Mutations in a minibinder against an ABC transporter ATPase

The target is an ABC transporter ATPase from a Gemmatimonadota bacterium, possibly a single domain of it: MTLIPFSQLPDKSQLWVFGIERSLTEVEERNFVNNLDDFLETWAAHGEVMICGREVTSSRFLFVAVDLTSVPPSGCSIDGLVHFLKKQELGLDLKIIDNSPVWYRSKEGIERVSRGEFRELVLDGIVTETSTVFDTGISRLSELRKGQWEKCARDSWHKTFFRK

The starting binder has 65 residues: METAEELLERAKESDDFKAFAEEFLEKFPDHELAEEFKEKMPDPEYNASQIYQKVLMYVLEKQSQ

Backbone model:
């Protein structure tokens, strides 16, 4: 089986993180996951299917991982995933492949803002060095499992917003 | 001068994401993603396929506008 439970993938797996512009409804998430699983079952590099898994958390983040010890991803396979997600954007009328947002946790939940908006929140004291942020730059499943996904802003690349 | 799309195409053909990441940062040091990569992904060898994927996402978003 090429699509396996996310929990069964090795720590060294390549990880991609995608932020979902808004919370998916229960129906939207079910349909999205069904379409994603159909894609991942045949997701291949140079004609060989990869051992992969996926997880959606908080209806806001997609994790996709590939076991690098089997069939590693090719340029074509990464292109295929990105184009698949772009098609889902059209059907859901929302952004997924947009890299620009900054992600943090507020009292209201998971927030998606521009870098400029995030900078303003820091200046206003609404976001601080101890605020929880999400590091969408992690690239290995080990980082997710070691709690490097969600952390204090001062422990993340987000610390750069608190320097002068 | 070679564009980011041309670099993506060479990396797609070669699967050499490390070379892509290194060349992107060298050729496009003032690109908005280059600054982001220096902050988020300081090791281009470790993060090579992520850098490839994020540049591809950027190019596709610009084409759809």
């Amino acid at each position: 089986m090429t699509l396996i439970p996310f929990s069964q993938l090795p720590d060294k797996s390549q990880l991609w993180v995608f932020g979902i512009e808004r919370s998916l409804t229960e129906v939207e998430e079910r349909n999205f996951v069904n379409n994603l699983d159909d894609f991942l079952e045949t997701w291949a590099a140079h004609g060989e299917v990869m051992i992969c898994g996926r997880e959606v958390t908080s209806s806001r983040f997609l994790f996709v991982a590939v076991d690098l010890t089997s069939v590693p991803p090719s340029g074509c396979s990464i292109d295929g995933l990105v184009h698949f997600l772009k098609k889902q954007e059209l059907g859901l009328d929302l952004k997924i492949i947009d890299n620009s947002p900054v992600w943090y946790r507020s009292k209201e939940g998971i927030e998606r803002v521009s870098r400029g908006e995030f900078r303003e929140l820091v200046l206003d004291g609404i976001v601080t060095e101890t605020s929880t942020v999400f590091d969408t730059g992690i690239s290995r499943l080990s980082e997710l499992r070691k709690g490097q996904w969600e952390k204090c802003a001062r422990d993340s690349w987000h610390k750069t917003f608190f320097r002068k | 001068m070679e564009t980011a799309e041309e670099l993506l195409e060479r990396a797609k053909e070669s699967d050499d994401f490390k070379a892509f990441a290194e060349e992107f940062l060298e050729k496009f040091p003032d690109h908005e993603l280059a600054e982001e990569f220096k902050e988020k992904m300081p090791d281009p060898e470790y993060n090579a396929s992520q850098i490839y994927q994020k540049v591809l996402m950027y190019v596709l978003e610009k084409q759809s506008q």

Binder helix 4 lies across a hydrophobic patch formed by target W16, F18, I78, V82 and I97. Helices 1 and 2 meet the target between S74 and D79, helix 3 rests against target W157 and T160, and the loop before helix 4 reaches target S139 and R140. All structures and binding changes here are computed predictions, not laboratory measurements.

Mutant 1. Q: What does K54L, in binder helix 4, do? A: Predicted binding is far weaker than for the starting design. The lysine lies against target N99 and hydrogen-bonds to it, whereas the mutant cannot be placed reliably on the target. A purely hydrophobic side chain may be a poor partner for this polar spot.

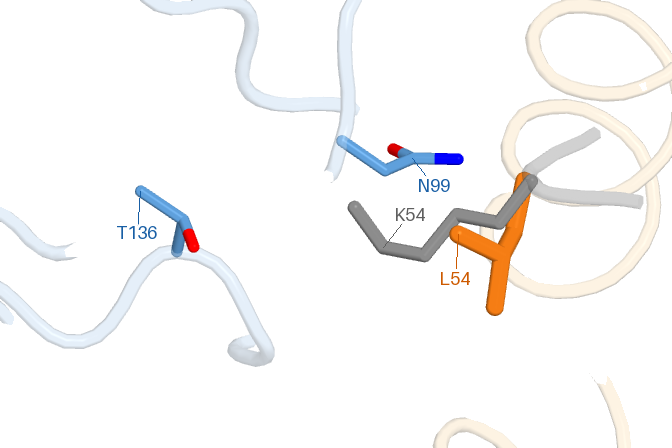
K54L is overlaid on the earlier pose near target N99 and T136, with the old side chain gray, the new one orange and target residues blue. Only one of the repeated predictions is pictured each time, with dashes for its possible hydrogen bonds; some don't hold up in repeat predictions, and the text doesn't count them.

Mutant 2. Q: How does F17N, in helix 2, fare? A: Predicted affinity is much lower. The phenylalanine covers target S74, G75 and I78, while asparagine only grazes the last two. Binder K12 also loses its packing against target G75 and C76. This surface probably needs a large nonpolar partner.

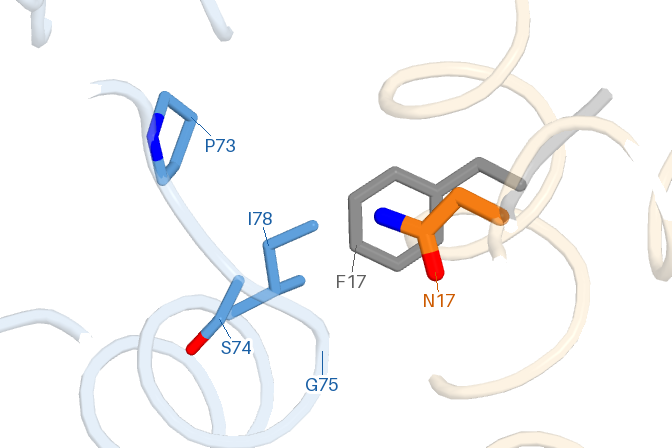
F17N is shown with target P73, S74, G75 and I78.

Mutant 3. Q: What happens with K40L, in helix 3? A: It greatly weakens predicted binding, so the starting design stays. The lysine rests on target W157, and with leucine no dependable binding arrangement emerges. Leucine may lack the reach or the positive charge that suits this position.

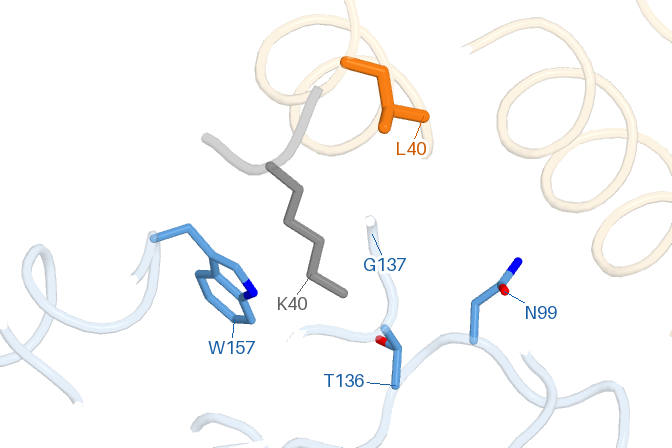
K40L is overlaid on the earlier pose near target T136, G137 and W157.

Mutant 4. Q: What about K40R at the same position? A: Predicted binding is stronger, and K40R is carried forward. In place of the lysine's contact with target W157, arginine forms a salt bridge with target D135 and lies against G137, hydrogen-bonding to its backbone. Its longer side chain and broad charged tip probably bring these partners within reach. Binder Y46 also gains contact with target S139.

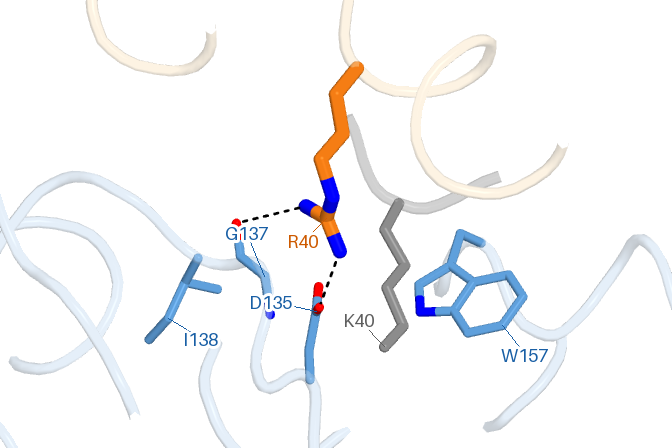
K40R is shown near target D135, G137 and W157, with the old binder overlaid on the new pose.

Mutant 5. Q: What comes of combining F17I, E32D, E36F and Y46Q? A: Predicted affinity falls far below that of the K40R design, and the complex is uncertain. Beforehand, binder F17 covers the patch around target G75, binder E32 and E36 engage target R115, and binder Y46 touches target S139. E36F removes the charge needed for a salt bridge, but no single mutation can be blamed.

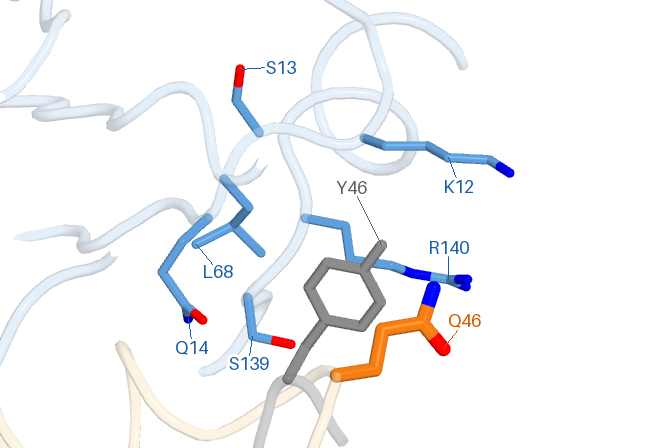
Y46Q is overlaid on the earlier pose near target Q14, S139 and R140.

Mutant 6. Q: How does K54Q, in helix 4, affect the K40R design? A: Predicted binding is much weaker. The lysine packs against target N99 and makes a backbone hydrogen bond to it, while the mutant has no reliable placement. Glutamine can also form hydrogen bonds, so the contacts do not explain the loss.

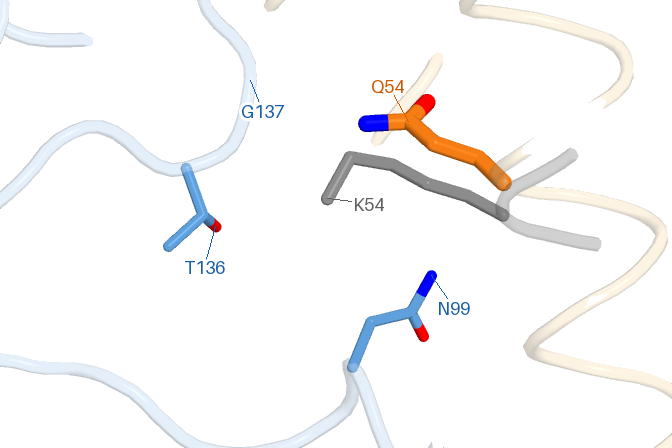
K54Q is overlaid on the earlier pose near target N99, T136 and G137.

Mutant 7. Q: What does E61V do, near the end of helix 4? A: It sharply lowers predicted affinity. The glutamate forms a salt bridge with target K95 but also sits near the like charges of target E89 and D98. Valine would remove both attraction and repulsion, and without a trustworthy mutant complex the cause remains unclear.

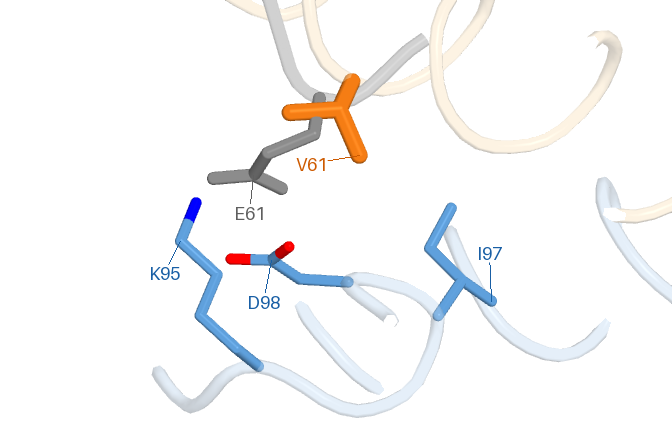
E61V is shown with target K95, I97 and D98.

Mutant 8. Q: And D43Q, in the loop before helix 4? A: Predicted binding is far weaker, with no settled position on the target. Binder D43 has no consistent target contact in the best design so far, so direct contacts offer no explanation. The aspartate might help shape the loop.

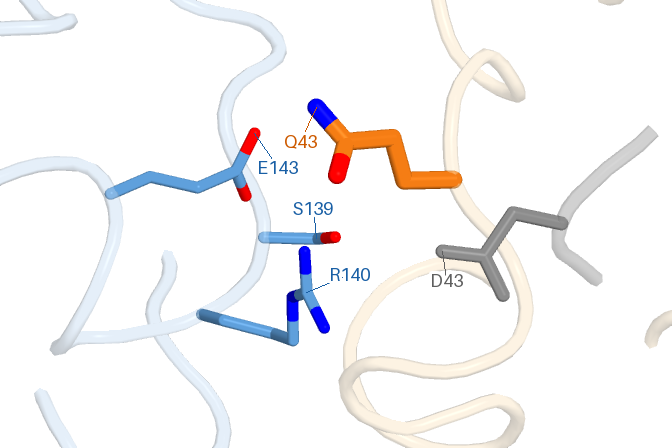
D43Q is overlaid on the earlier pose near target S139, R140 and E143.

Mutant 9. Q: What follows from E35P, in helix 3? A: Predicted affinity is much lower. The glutamate only brushes target T160, yet the mutant cannot be placed with confidence. Proline lacks the backbone NH used in helical hydrogen bonds, so it may distort the helix.

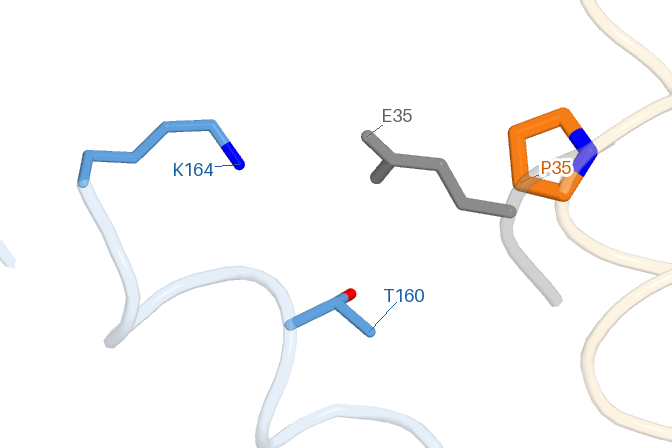
E35P is overlaid on the earlier pose near target T160 and K164.

Mutant 10. Q: How do K12L, E39A, R40Y and Y46F fare together? A: Predicted binding weakens greatly, and no reliable complex emerges. The mutations remove the charges behind salt bridges from binder K12 to target D79, binder E39 to target K159 and R163, and binder R40 to target D135. That loss is a plausible cause, though the effects cannot be separated.

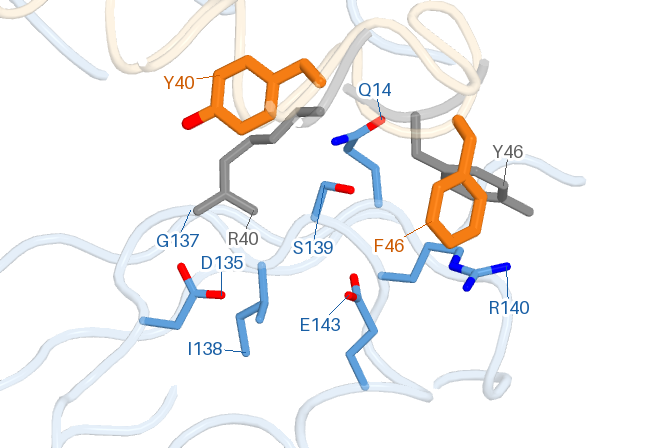
Y46F and R40Y are overlaid on the earlier pose near target D135, G137, S139 and R140.

Mutant 11. Q: What does L60Y, in helix 4, do? A: Predicted affinity drops steeply. Leucine sits against target H83 and I97, whereas tyrosine keeps I97 and trades H83 for V82 and K86. Binder Y46 also loses contact with target S139. The larger ring may shift the binder, though the new contacts show no obvious fault.

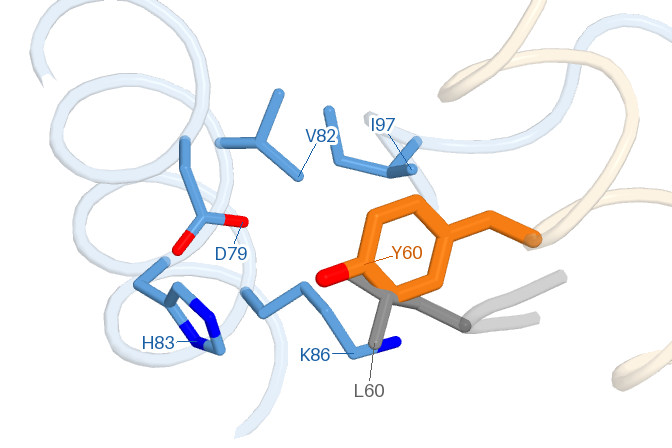
L60Y is shown with target V82, H83, K86 and I97.

Mutant 12. Q: What about the loop mutation Y46F alone? A: Predicted binding is essentially unchanged, and the K40R design remains the best design so far. Either ring rests on target S139, suggesting that the tyrosine hydroxyl adds little in this design.

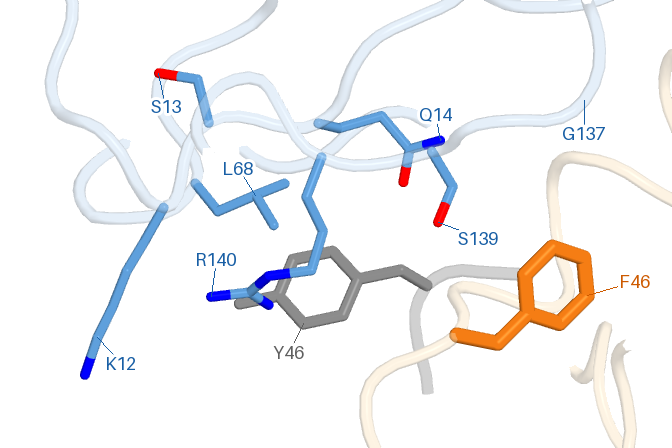
Y46F is shown with target Q14, G137, S139 and R140.

Mutant 13. Q: How does Q53L, in helix 4, fare? A: Predicted affinity is higher, and Q53L joins K40R in the best design so far. Leucine keeps the glutamine's contacts with target W16, F18 and I78 and adds V82. A nonpolar side chain probably suits this hydrophobic patch better than an amide, which is costly to remove from water. Elsewhere, binder Q50 gains a hydrogen bond to target W16, while binder R40 loses its bond to the target G137 backbone.

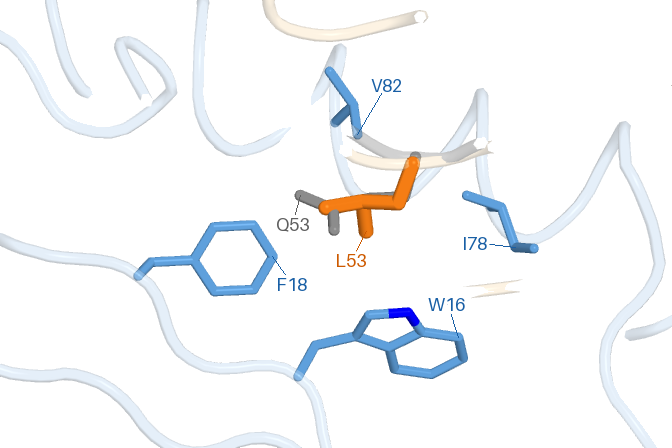
Q53L is shown with target W16, F18, I78 and V82.

Mutant 14. Q: What happens with F17L, E35F, L56A and E61A together? A: Predicted binding is weaker, and none is kept. Binder L17 only skims target P73, G75 and I78, and binder A56 scarcely reaches target D79 and V82, where leucine was well seated. Binder F35 gains packing on target T160, and binder A61 meets target I97 instead of K95 and D98, while binder Y46 and N47 lose contacts. Thinner packing at 17 and 56 may outweigh the gains, but neither mutation is tested alone.

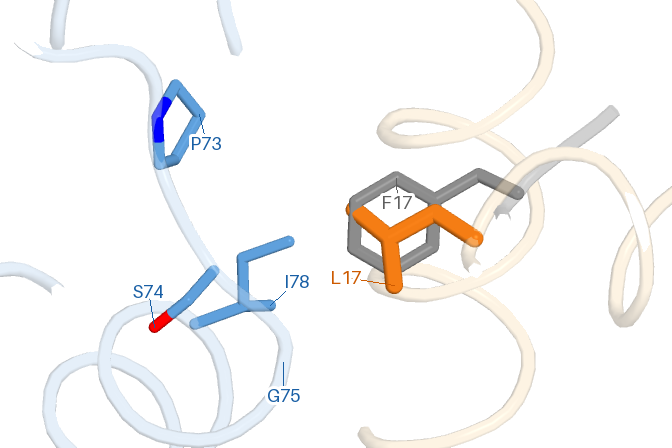
F17L is shown with target P73, S74, G75 and I78.

Mutant 15. Q: What does E61V do now that Q53L is present? A: Predicted affinity stays about level, and the mutation is not adopted. Valine gives up the salt bridge to target K95, avoids repulsion from E89 and D98, and lies against I97 and D98. Binder R40 also gains contact with target W157. These changes may offset one another, and the contrast with mutant 7 suggests that the effect depends on the rest of the binder.

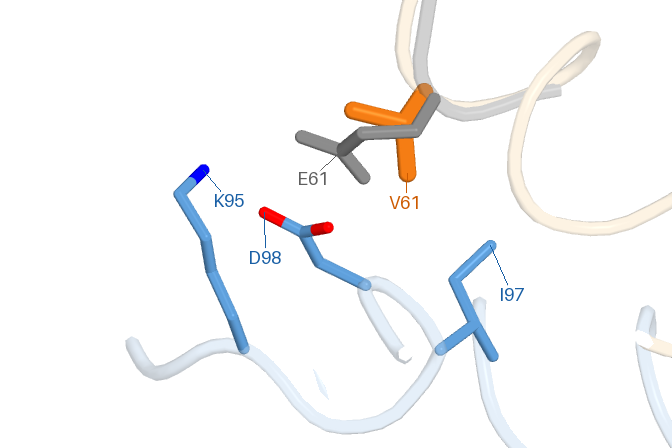
E61V is shown with target K95, I97 and D98.

Mutant 16. Q: What comes of combining P42K, Q50N, K54Q and E61V? A: Predicted binding is stronger than with K40R and Q53L alone, and all four are kept. Binder N50 packs against target W16 and hydrogen-bonds to the G137 backbone, replacing the glutamine's bonds to target W16, T136 and I138. Binder Q54 keeps the backbone bond to target N99 and adds one from its side chain, while binder V61 again meets target I97 and D98. Binder K42 sits near the like charge of target R163, whereas proline had no steady contact. No single mutation can be credited, especially as K54Q alone greatly lowers predicted affinity in an earlier design.

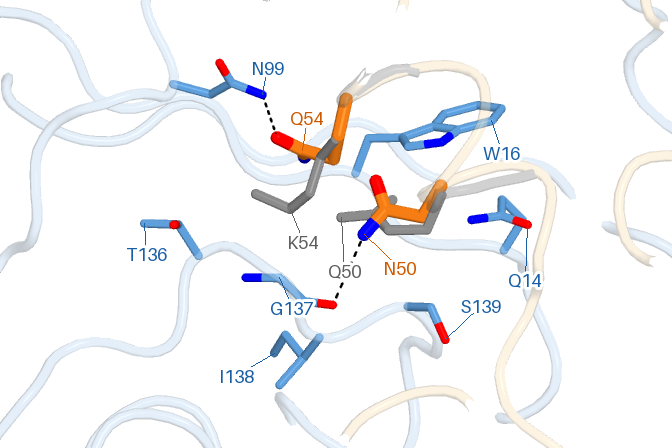
Q50N and K54Q are shown with target W16, N99, T136, G137 and I138.

The best design overall is mutant 16, which carries K40R, P42K, Q50N, Q53L, K54Q and E61V. It has a confidently modelled interface and far stronger predicted binding than the start. Its sequence is: METAEELLERAKESDDFKAFAEEFLEKFPDHELAEEFKERMKDPEYNASNIYLQVLMYVLVKQSQ

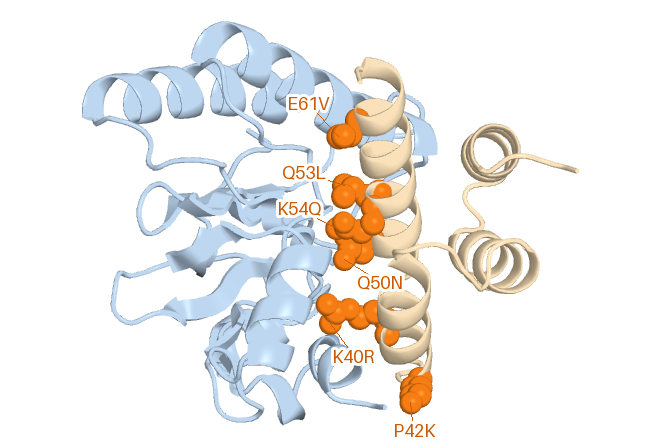
The final complex shows the target in pale blue, the binder in pale orange and the side chains that differ from the start as orange spheres.

Against this target, the predictions favor a hydrophobic face on binder helix 4, with leucine at 53 against target W16, F18, I78 and V82, and binder L56, M57 and L60 alongside. They also favor phenylalanine at binder 17, over target G75 and I78, and arginine at binder 40, within reach of target D135. The best design keeps salt bridges from binder K12, E36 and E39 and has hydrogen-bonding amides at 50 and 54, while position 46 accepts either tyrosine or phenylalanine where tested.

The predictions argue against asparagine at binder 17, leucine at 40 or 54, tyrosine at 60, proline at 35 and glutamine at 43. K54Q and E61V call for care: each sharply weakens predicted binding when added to K40R alone, yet both belong to the best design.